Nanobody variants against the omega subunit of bacterial RNA polymerase

A helical phenylalanine, next to an arginine, lay at the center of the site on the target, bacterial DNA-directed RNA polymerase subunit omega. The binder was a nanobody. All structures and outcomes here were predicted by computation, and none was measured.

Target sequence: MARVTVEDCLDKVENRFELVLVAAKRARQIEYGAEPTVPREGDKPTVIALRELAEGNIDPQVVLNDPDTPPVFG

Starting nanobody: EVQLVESGGGLVQPGGSLRLSCAASRFTNSDAYLYWVRQAPGKGLEWVSEISLRDGTIKYPDSVKGRFTISRDNAKNTLYLQMNSLRPEDTAVYYCAAIVEVPGPSGELELVLYRGQGTLVTVSS

Numbering runs sequentially along each chain, without an antibody scheme, and residues belong to the binder unless marked as the target's.

The first variant had phenylalanine in place of Tyr35, lysine in place of Glu101 and glutamine in place of Leu111. Tyr35 had lain against target Phe17 and hydrogen-bonded to its backbone, Glu101 had formed a salt bridge with target Arg16, and Leu111 had touched target Val6, Arg16 and Val20. The variant greatly underperformed the start in silico, with no reliable placement on the target. Losing a hydroxyl, reversing a charge and making a hydrophobic contact polar could each have contributed.

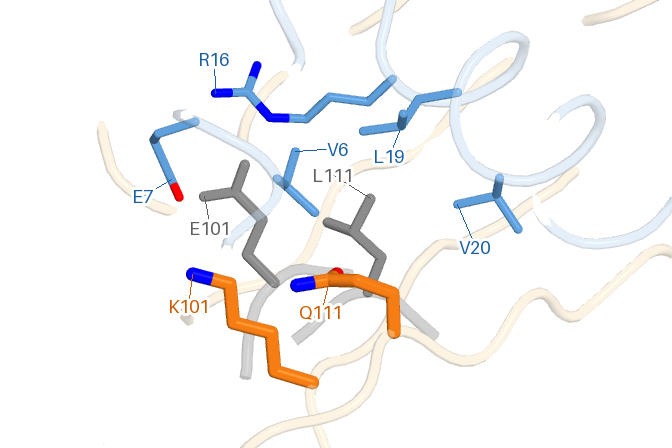
Gln111 and Lys101 (orange) over the old side chains (gray), with target Val6, Arg16 and Val20 (blue). Throughout, dashed lines are the polar contacts of just the one model drawn; the discussion ignores those that don't recur across predictions.

Glutamine in place of both Tyr33 and Tyr35 came with tyrosine in place of Leu109. Tyr33 had hydrogen-bonded to target Arg16 and Tyr35 to target Phe17, while Leu109 had grazed target Val6 and Glu7. This variant also underperformed by far and gave no trustworthy complex. Glutamine can hydrogen-bond, but perhaps could not replace the rings' broad packing surfaces.

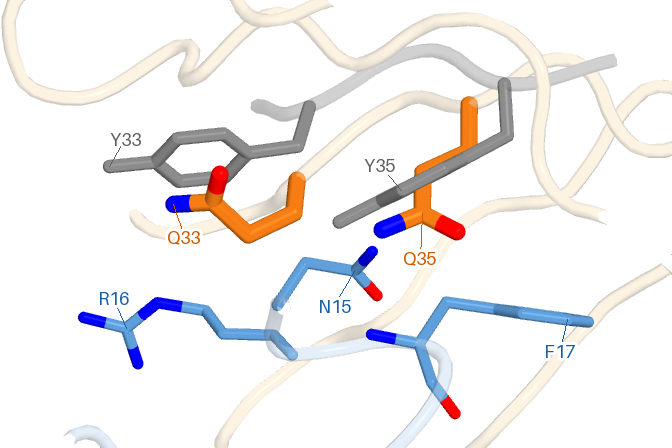
Glutamine in place of Tyr33 and Tyr35, with target Asn15, Arg16 and Phe17.

In CDR2, leucine in place of Glu50 and histidine in place of Lys59 altered residues that had touched target Asn15 and bonded to the backbone of target Glu14, respectively. The pair underperformed heavily, and its docking was uncertain. This polar edge may suit long polar side chains better.

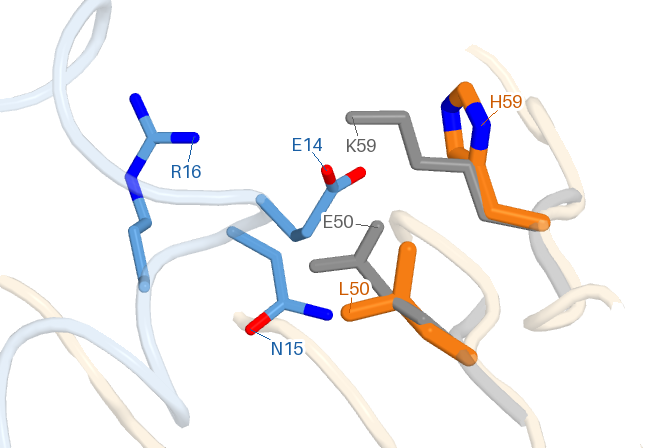
Leu50 and His59, laid onto the earlier pose, with target Glu14, Asn15 and Arg16.

The next variant carried leucine in place of Tyr33, valine in place of Ile99, and glutamine in place of Glu101 and Leu111, all of which had contacted target Arg16. It underperformed in silico. Gln111 gained a hydrogen bond to that arginine, but the bond from position 33, the salt bridge and the Lys59 backbone bond disappeared, probably a net loss.

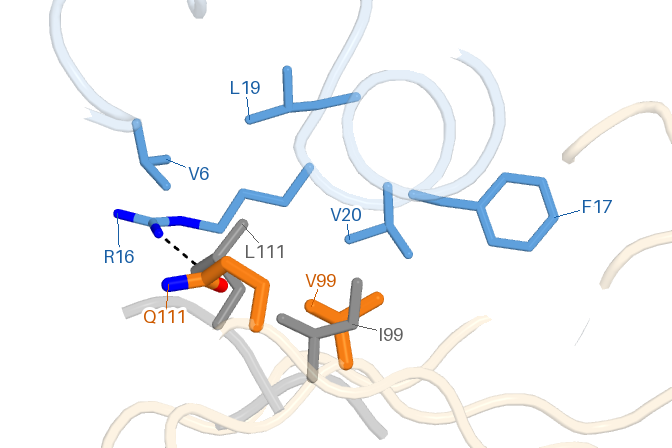
Gln111 and Val99, with target Val6, Arg16, Phe17 and Val20.

Valine in place of Ile99 was then paired with proline in place of Leu109. Ile99 had rested against target Arg16, Phe17 and Val20, whereas Leu109 had hardly reached the target. The variant outperformed the start and became the best design so far. Val99 kept those contacts, Pro109 met target Val4 and Leu50, and Tyr35 added a bond to the backbone of target Arg16. Glu101 lost its salt bridge and approached the like-charged target Glu7, a cost that the new contacts apparently outweighed.

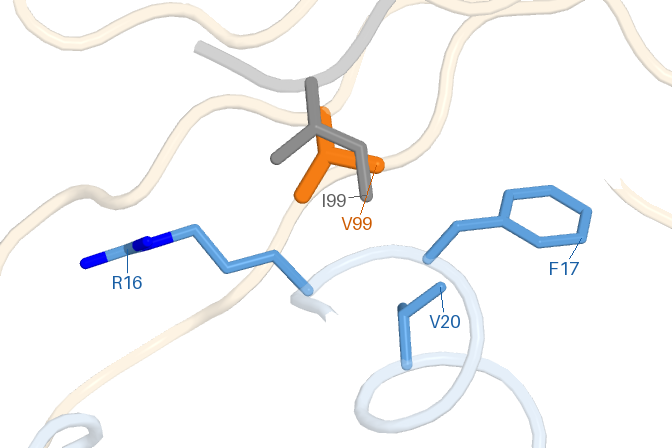
Valine in place of Ile99, with target Arg16, Phe17 and Val20.

Onto that design went alanine in place of Leu53, leucine in place of Val102 and tyrosine in place of Ser106, all at positions without steady target contact. The combination outperformed it in silico and was carried forward. The new residues made no steady contact either, although framework Val37 and Tyr95 now reached target Phe73. Any benefit was presumably indirect.

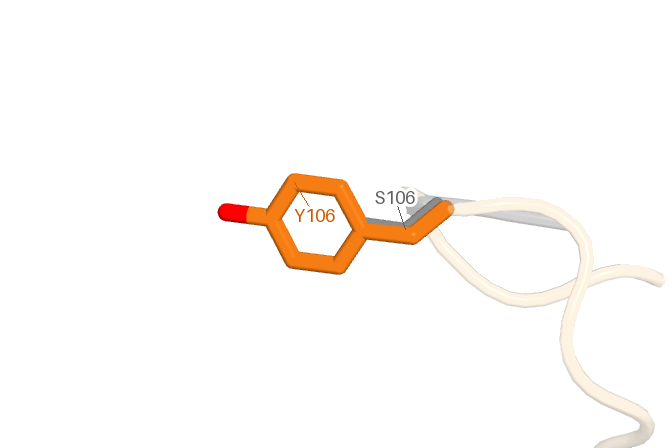
Tyrosine in place of Ser106, with no target residue near enough to draw.

Proline in place of Tyr33, leucine in place of Tyr35 and alanine in place of Glu101 followed. The tyrosines had hydrogen-bonded to target Arg16 and Phe17, and Glu101 had touched target Val6. The variant underperformed the best design so far by a wide margin. Pro33 and Leu35 still met target Arg16 and Phe17, respectively, but without hydrogen bonds, suggesting that packing alone was insufficient.

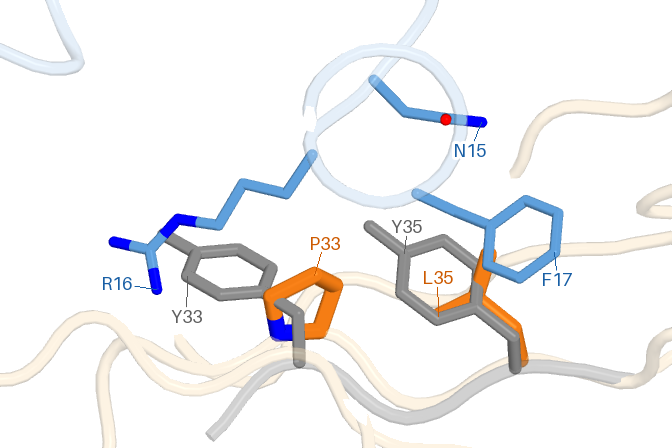
Leu35 and Pro33, with target Asn15, Arg16 and Phe17.

Threonine in place of Ile58, which had no steady contact, accompanied aspartate in place of Glu101, which sat by target Val6 and Glu7. Together they underperformed in silico. Asp101 stayed on target Val6 and avoided the like charge, while Val37 lost target Phe73. These contacts did not clearly explain the decline.

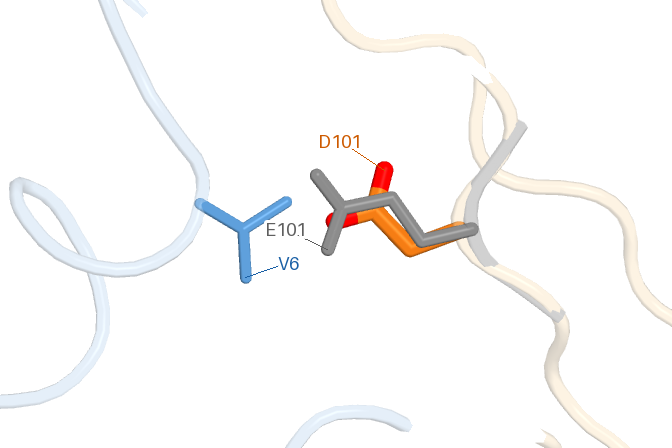
Aspartate in place of Glu101, with target Val6.

Another variant had tryptophan in place of Val99, which had touched target Arg16 and Phe17, and phenylalanine in place of Glu108, which had touched target Val47. It underperformed severely, and no dependable arrangement emerged. Tryptophan may have been too bulky for a space that accepted valine or isoleucine, though its effect was not isolated.

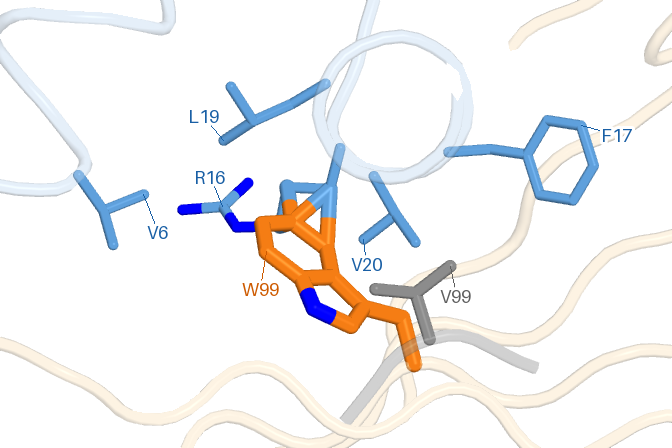
Tryptophan in place of Val99, with target Arg16, Phe17 and Val20.

Leucine in place of Asn29, serine in place of Asp55, isoleucine in place of Val100 and alanine in place of Glu110 were tried together. Of the old residues, Glu110 had brushed target Lys44, and the rest had no steady contact. The set underperformed. The new side chains made no lasting contact, and elsewhere Arg115 gained a backbone bond while Lys59 lost one, leaving the cause unclear.

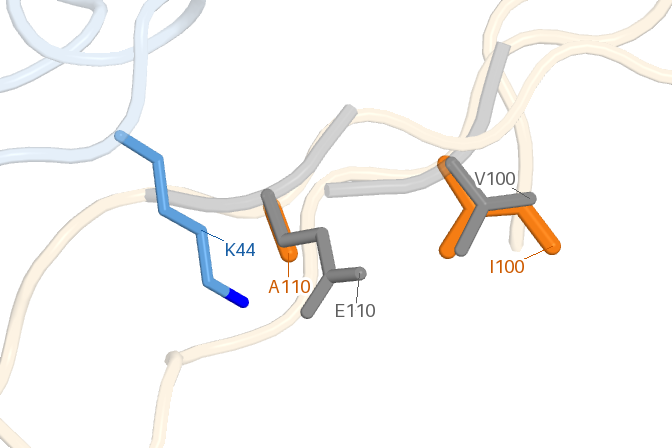
Ala110 and Ile100, with target Lys44.

Leucine in place of Asn29, away from the interface, was next combined with aspartate in place of Glu101, beside target Val6 and Glu7. In silico, this roughly matched the best design so far and was not kept. Asp101 formed a salt bridge with target Arg16, possibly offset by the loss of the Lys59 bond to target Glu14.

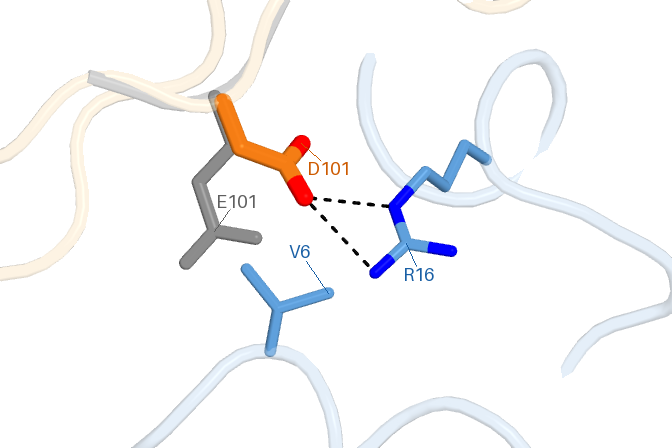
Aspartate in place of Glu101, with target Val6 and Arg16.

A further variant had phenylalanine in place of Tyr35, histidine in place of Glu101, lysine in place of Leu111 and threonine in place of Leu113. Tyr35 had bonded to the target backbone, Glu101 had touched target Val6, and the leucines had covered target Val6, Phe17, Leu19, Val20 and Phe73. It greatly underperformed and could not be placed reliably. Likely causes were the missing hydroxyl and polar groups facing a hydrophobic surface.

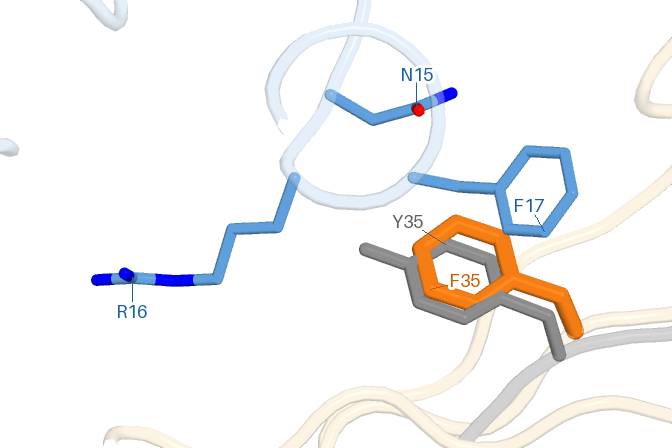
Phenylalanine in place of Tyr35, with target Asn15, Arg16 and Phe17.

Glutamate in place of Tyr33 and tryptophan in place of Tyr35 were joined by methionine in place of Ala97 and tyrosine in place of Glu108. The old tyrosines had held target Arg16 and Phe17, Ala97 had grazed the latter, and Glu108 had met target Val47. This variant underperformed sharply in silico, with no settled binding geometry. Larger side chains may have crowded target Phe17.

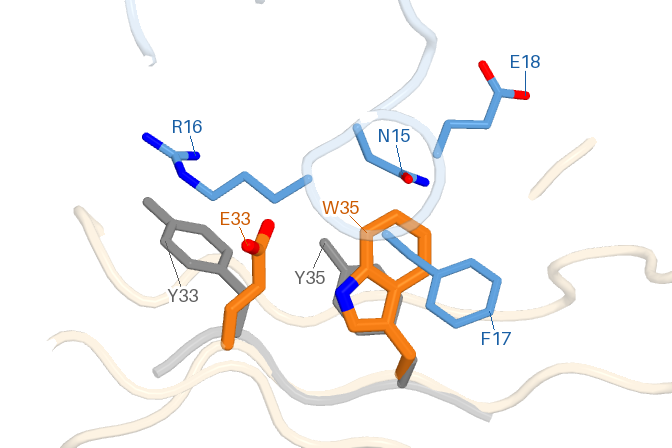
Trp35 and Glu33, laid onto the earlier pose, with target Asn15, Arg16, Phe17 and Glu18.

Phenylalanine in place of Ala97, Leu111 and Leu113 came with glycine in place of Glu108. The first three had lined the surface around target Phe17 and Val20, and Glu108 had touched target Val47. The result underperformed by far. All the new rings found hydrophobic partners, but Tyr33 and Tyr35 lost their hydrogen bonds to target Arg16, as though the added bulk had shifted the binder.

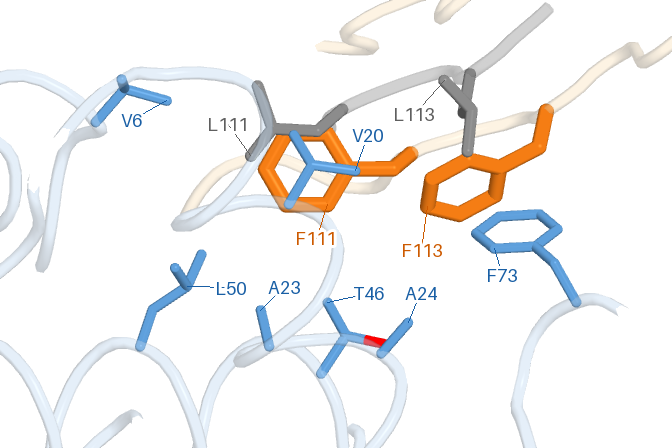
Phe111 and Phe113, with target Val6, Val20, Ala24, Leu50 and Phe73.

Next came leucine in place of Tyr35, phenylalanine in place of Pro109 and tyrosine in place of Glu110. These had, respectively, bonded to the target backbone, touched target Val4 and Leu50, and brushed target Lys44. The variant underperformed heavily in silico. Phe109 spread over a wider patch, including target Val6, Cys9 and Leu19, while Tyr110 found no steady partner. Leu35 could not make the backbone bonds, which plausibly mattered more than the added packing.

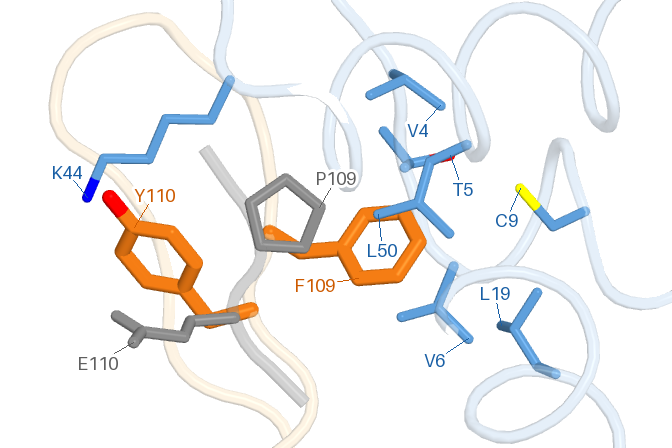
Phe109 and Tyr110, with target Val4, Val6, Leu19, Lys44 and Leu50.

Leucine in place of Asn29 and aspartate in place of Glu101 returned, with phenylalanine in place of Val100 and lysine in place of Pro103. Only Glu101 had made steady contact, with target Val6. This variant outperformed the best design so far and replaced it. Asp101 formed a salt bridge with target Arg16, though still near target Glu7, and Lys59 kept its bond. Because the first two changes alone had been neutral, Phe100 or Lys103 probably helped, perhaps by shaping CDR3, since neither steadily touched the target.

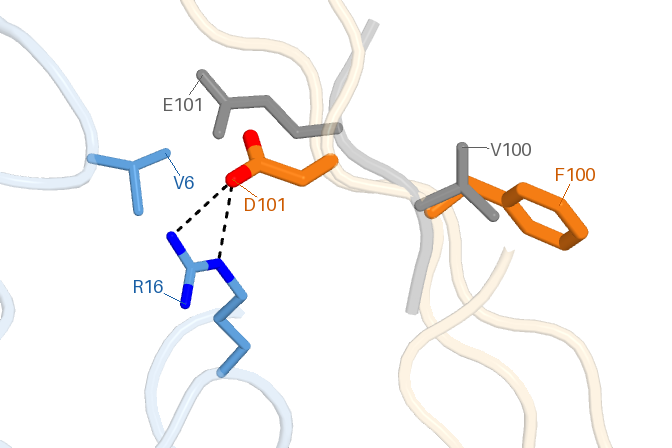
Asp101 and Phe100, with target Val6 and Arg16.

That design then received glutamine in place of Glu50, phenylalanine in place of Glu108 and asparagine in place of Leu113. Glu50 had skimmed target Asn15 and Arg16, Glu108 had formed a salt bridge with target Lys44, and Leu113 had covered target Phe17, Val20 and Phe73. The variant greatly underperformed in silico and yielded no credible complex. Losing the charge pair, the hydrophobic cover or both could account for this.

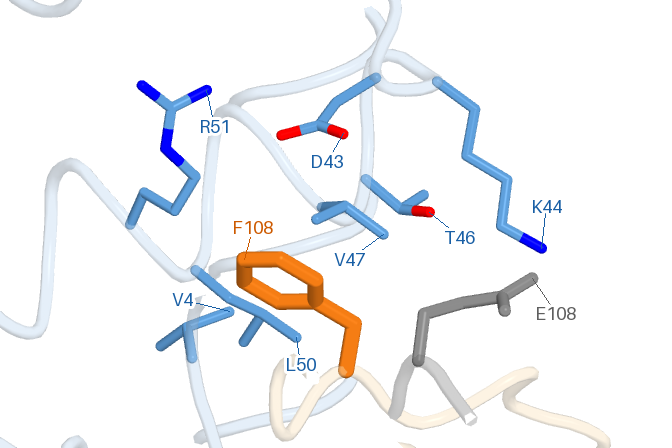
Phenylalanine in place of Glu108, laid onto the earlier pose, with target Lys44, Val47 and Leu50.

The best design overall carried Leu29, Ala53, Val99, Phe100, Asp101, Leu102, Lys103, Tyr106 and Pro109. It far outperformed the start in silico, and its interface was predicted with confidence.

Final nanobody: EVQLVESGGGLVQPGGSLRLSCAASRFTLSDAYLYWVRQAPGKGLEWVSEISARDGTIKYPDSVKGRFTISRDNAKNTLYLQMNSLRPEDTAVYYCAAVFDLKGPYGEPELVLYRGQGTLVTVSS

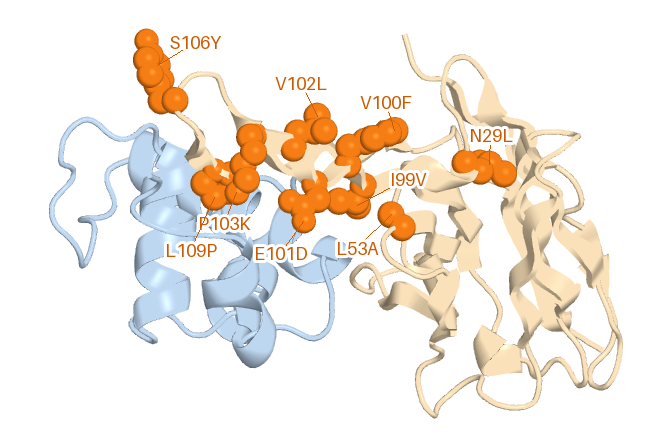
The final complex, with the target pale blue, the binder pale orange and the changed side chains as orange spheres.

The predictions favored tyrosines at 33 and 35, whose rings packed around target Arg16 and Phe17 while the residues also supplied hydrogen bonds. They favored modest aliphatic side chains in CDR3: Val99 on target Phe17, Leu111 and Leu113 around target Val20, and Pro109 on target Val4 and Leu50. Framework Val37, Leu45, Tyr95 and Arg115 gathered around target Phe73. Among the polar contacts, Trp47 and Lys59 bonded to target Glu14, and acidic residues at 101 and 108 paired with target Arg16 and Lys44, although gaining a salt bridge did not guarantee improvement.

The predictions disfavored variants that replaced either tyrosine, put polar groups at 111 or 113, removed the acid at 50, 101 or 108, or added bulk at 97 or 99. Since changes always came in groups, these preferences are inferences. Together they favor keeping the hydrogen bonds around target Arg16 and Phe17 over enlarging the hydrophobic contact at their expense.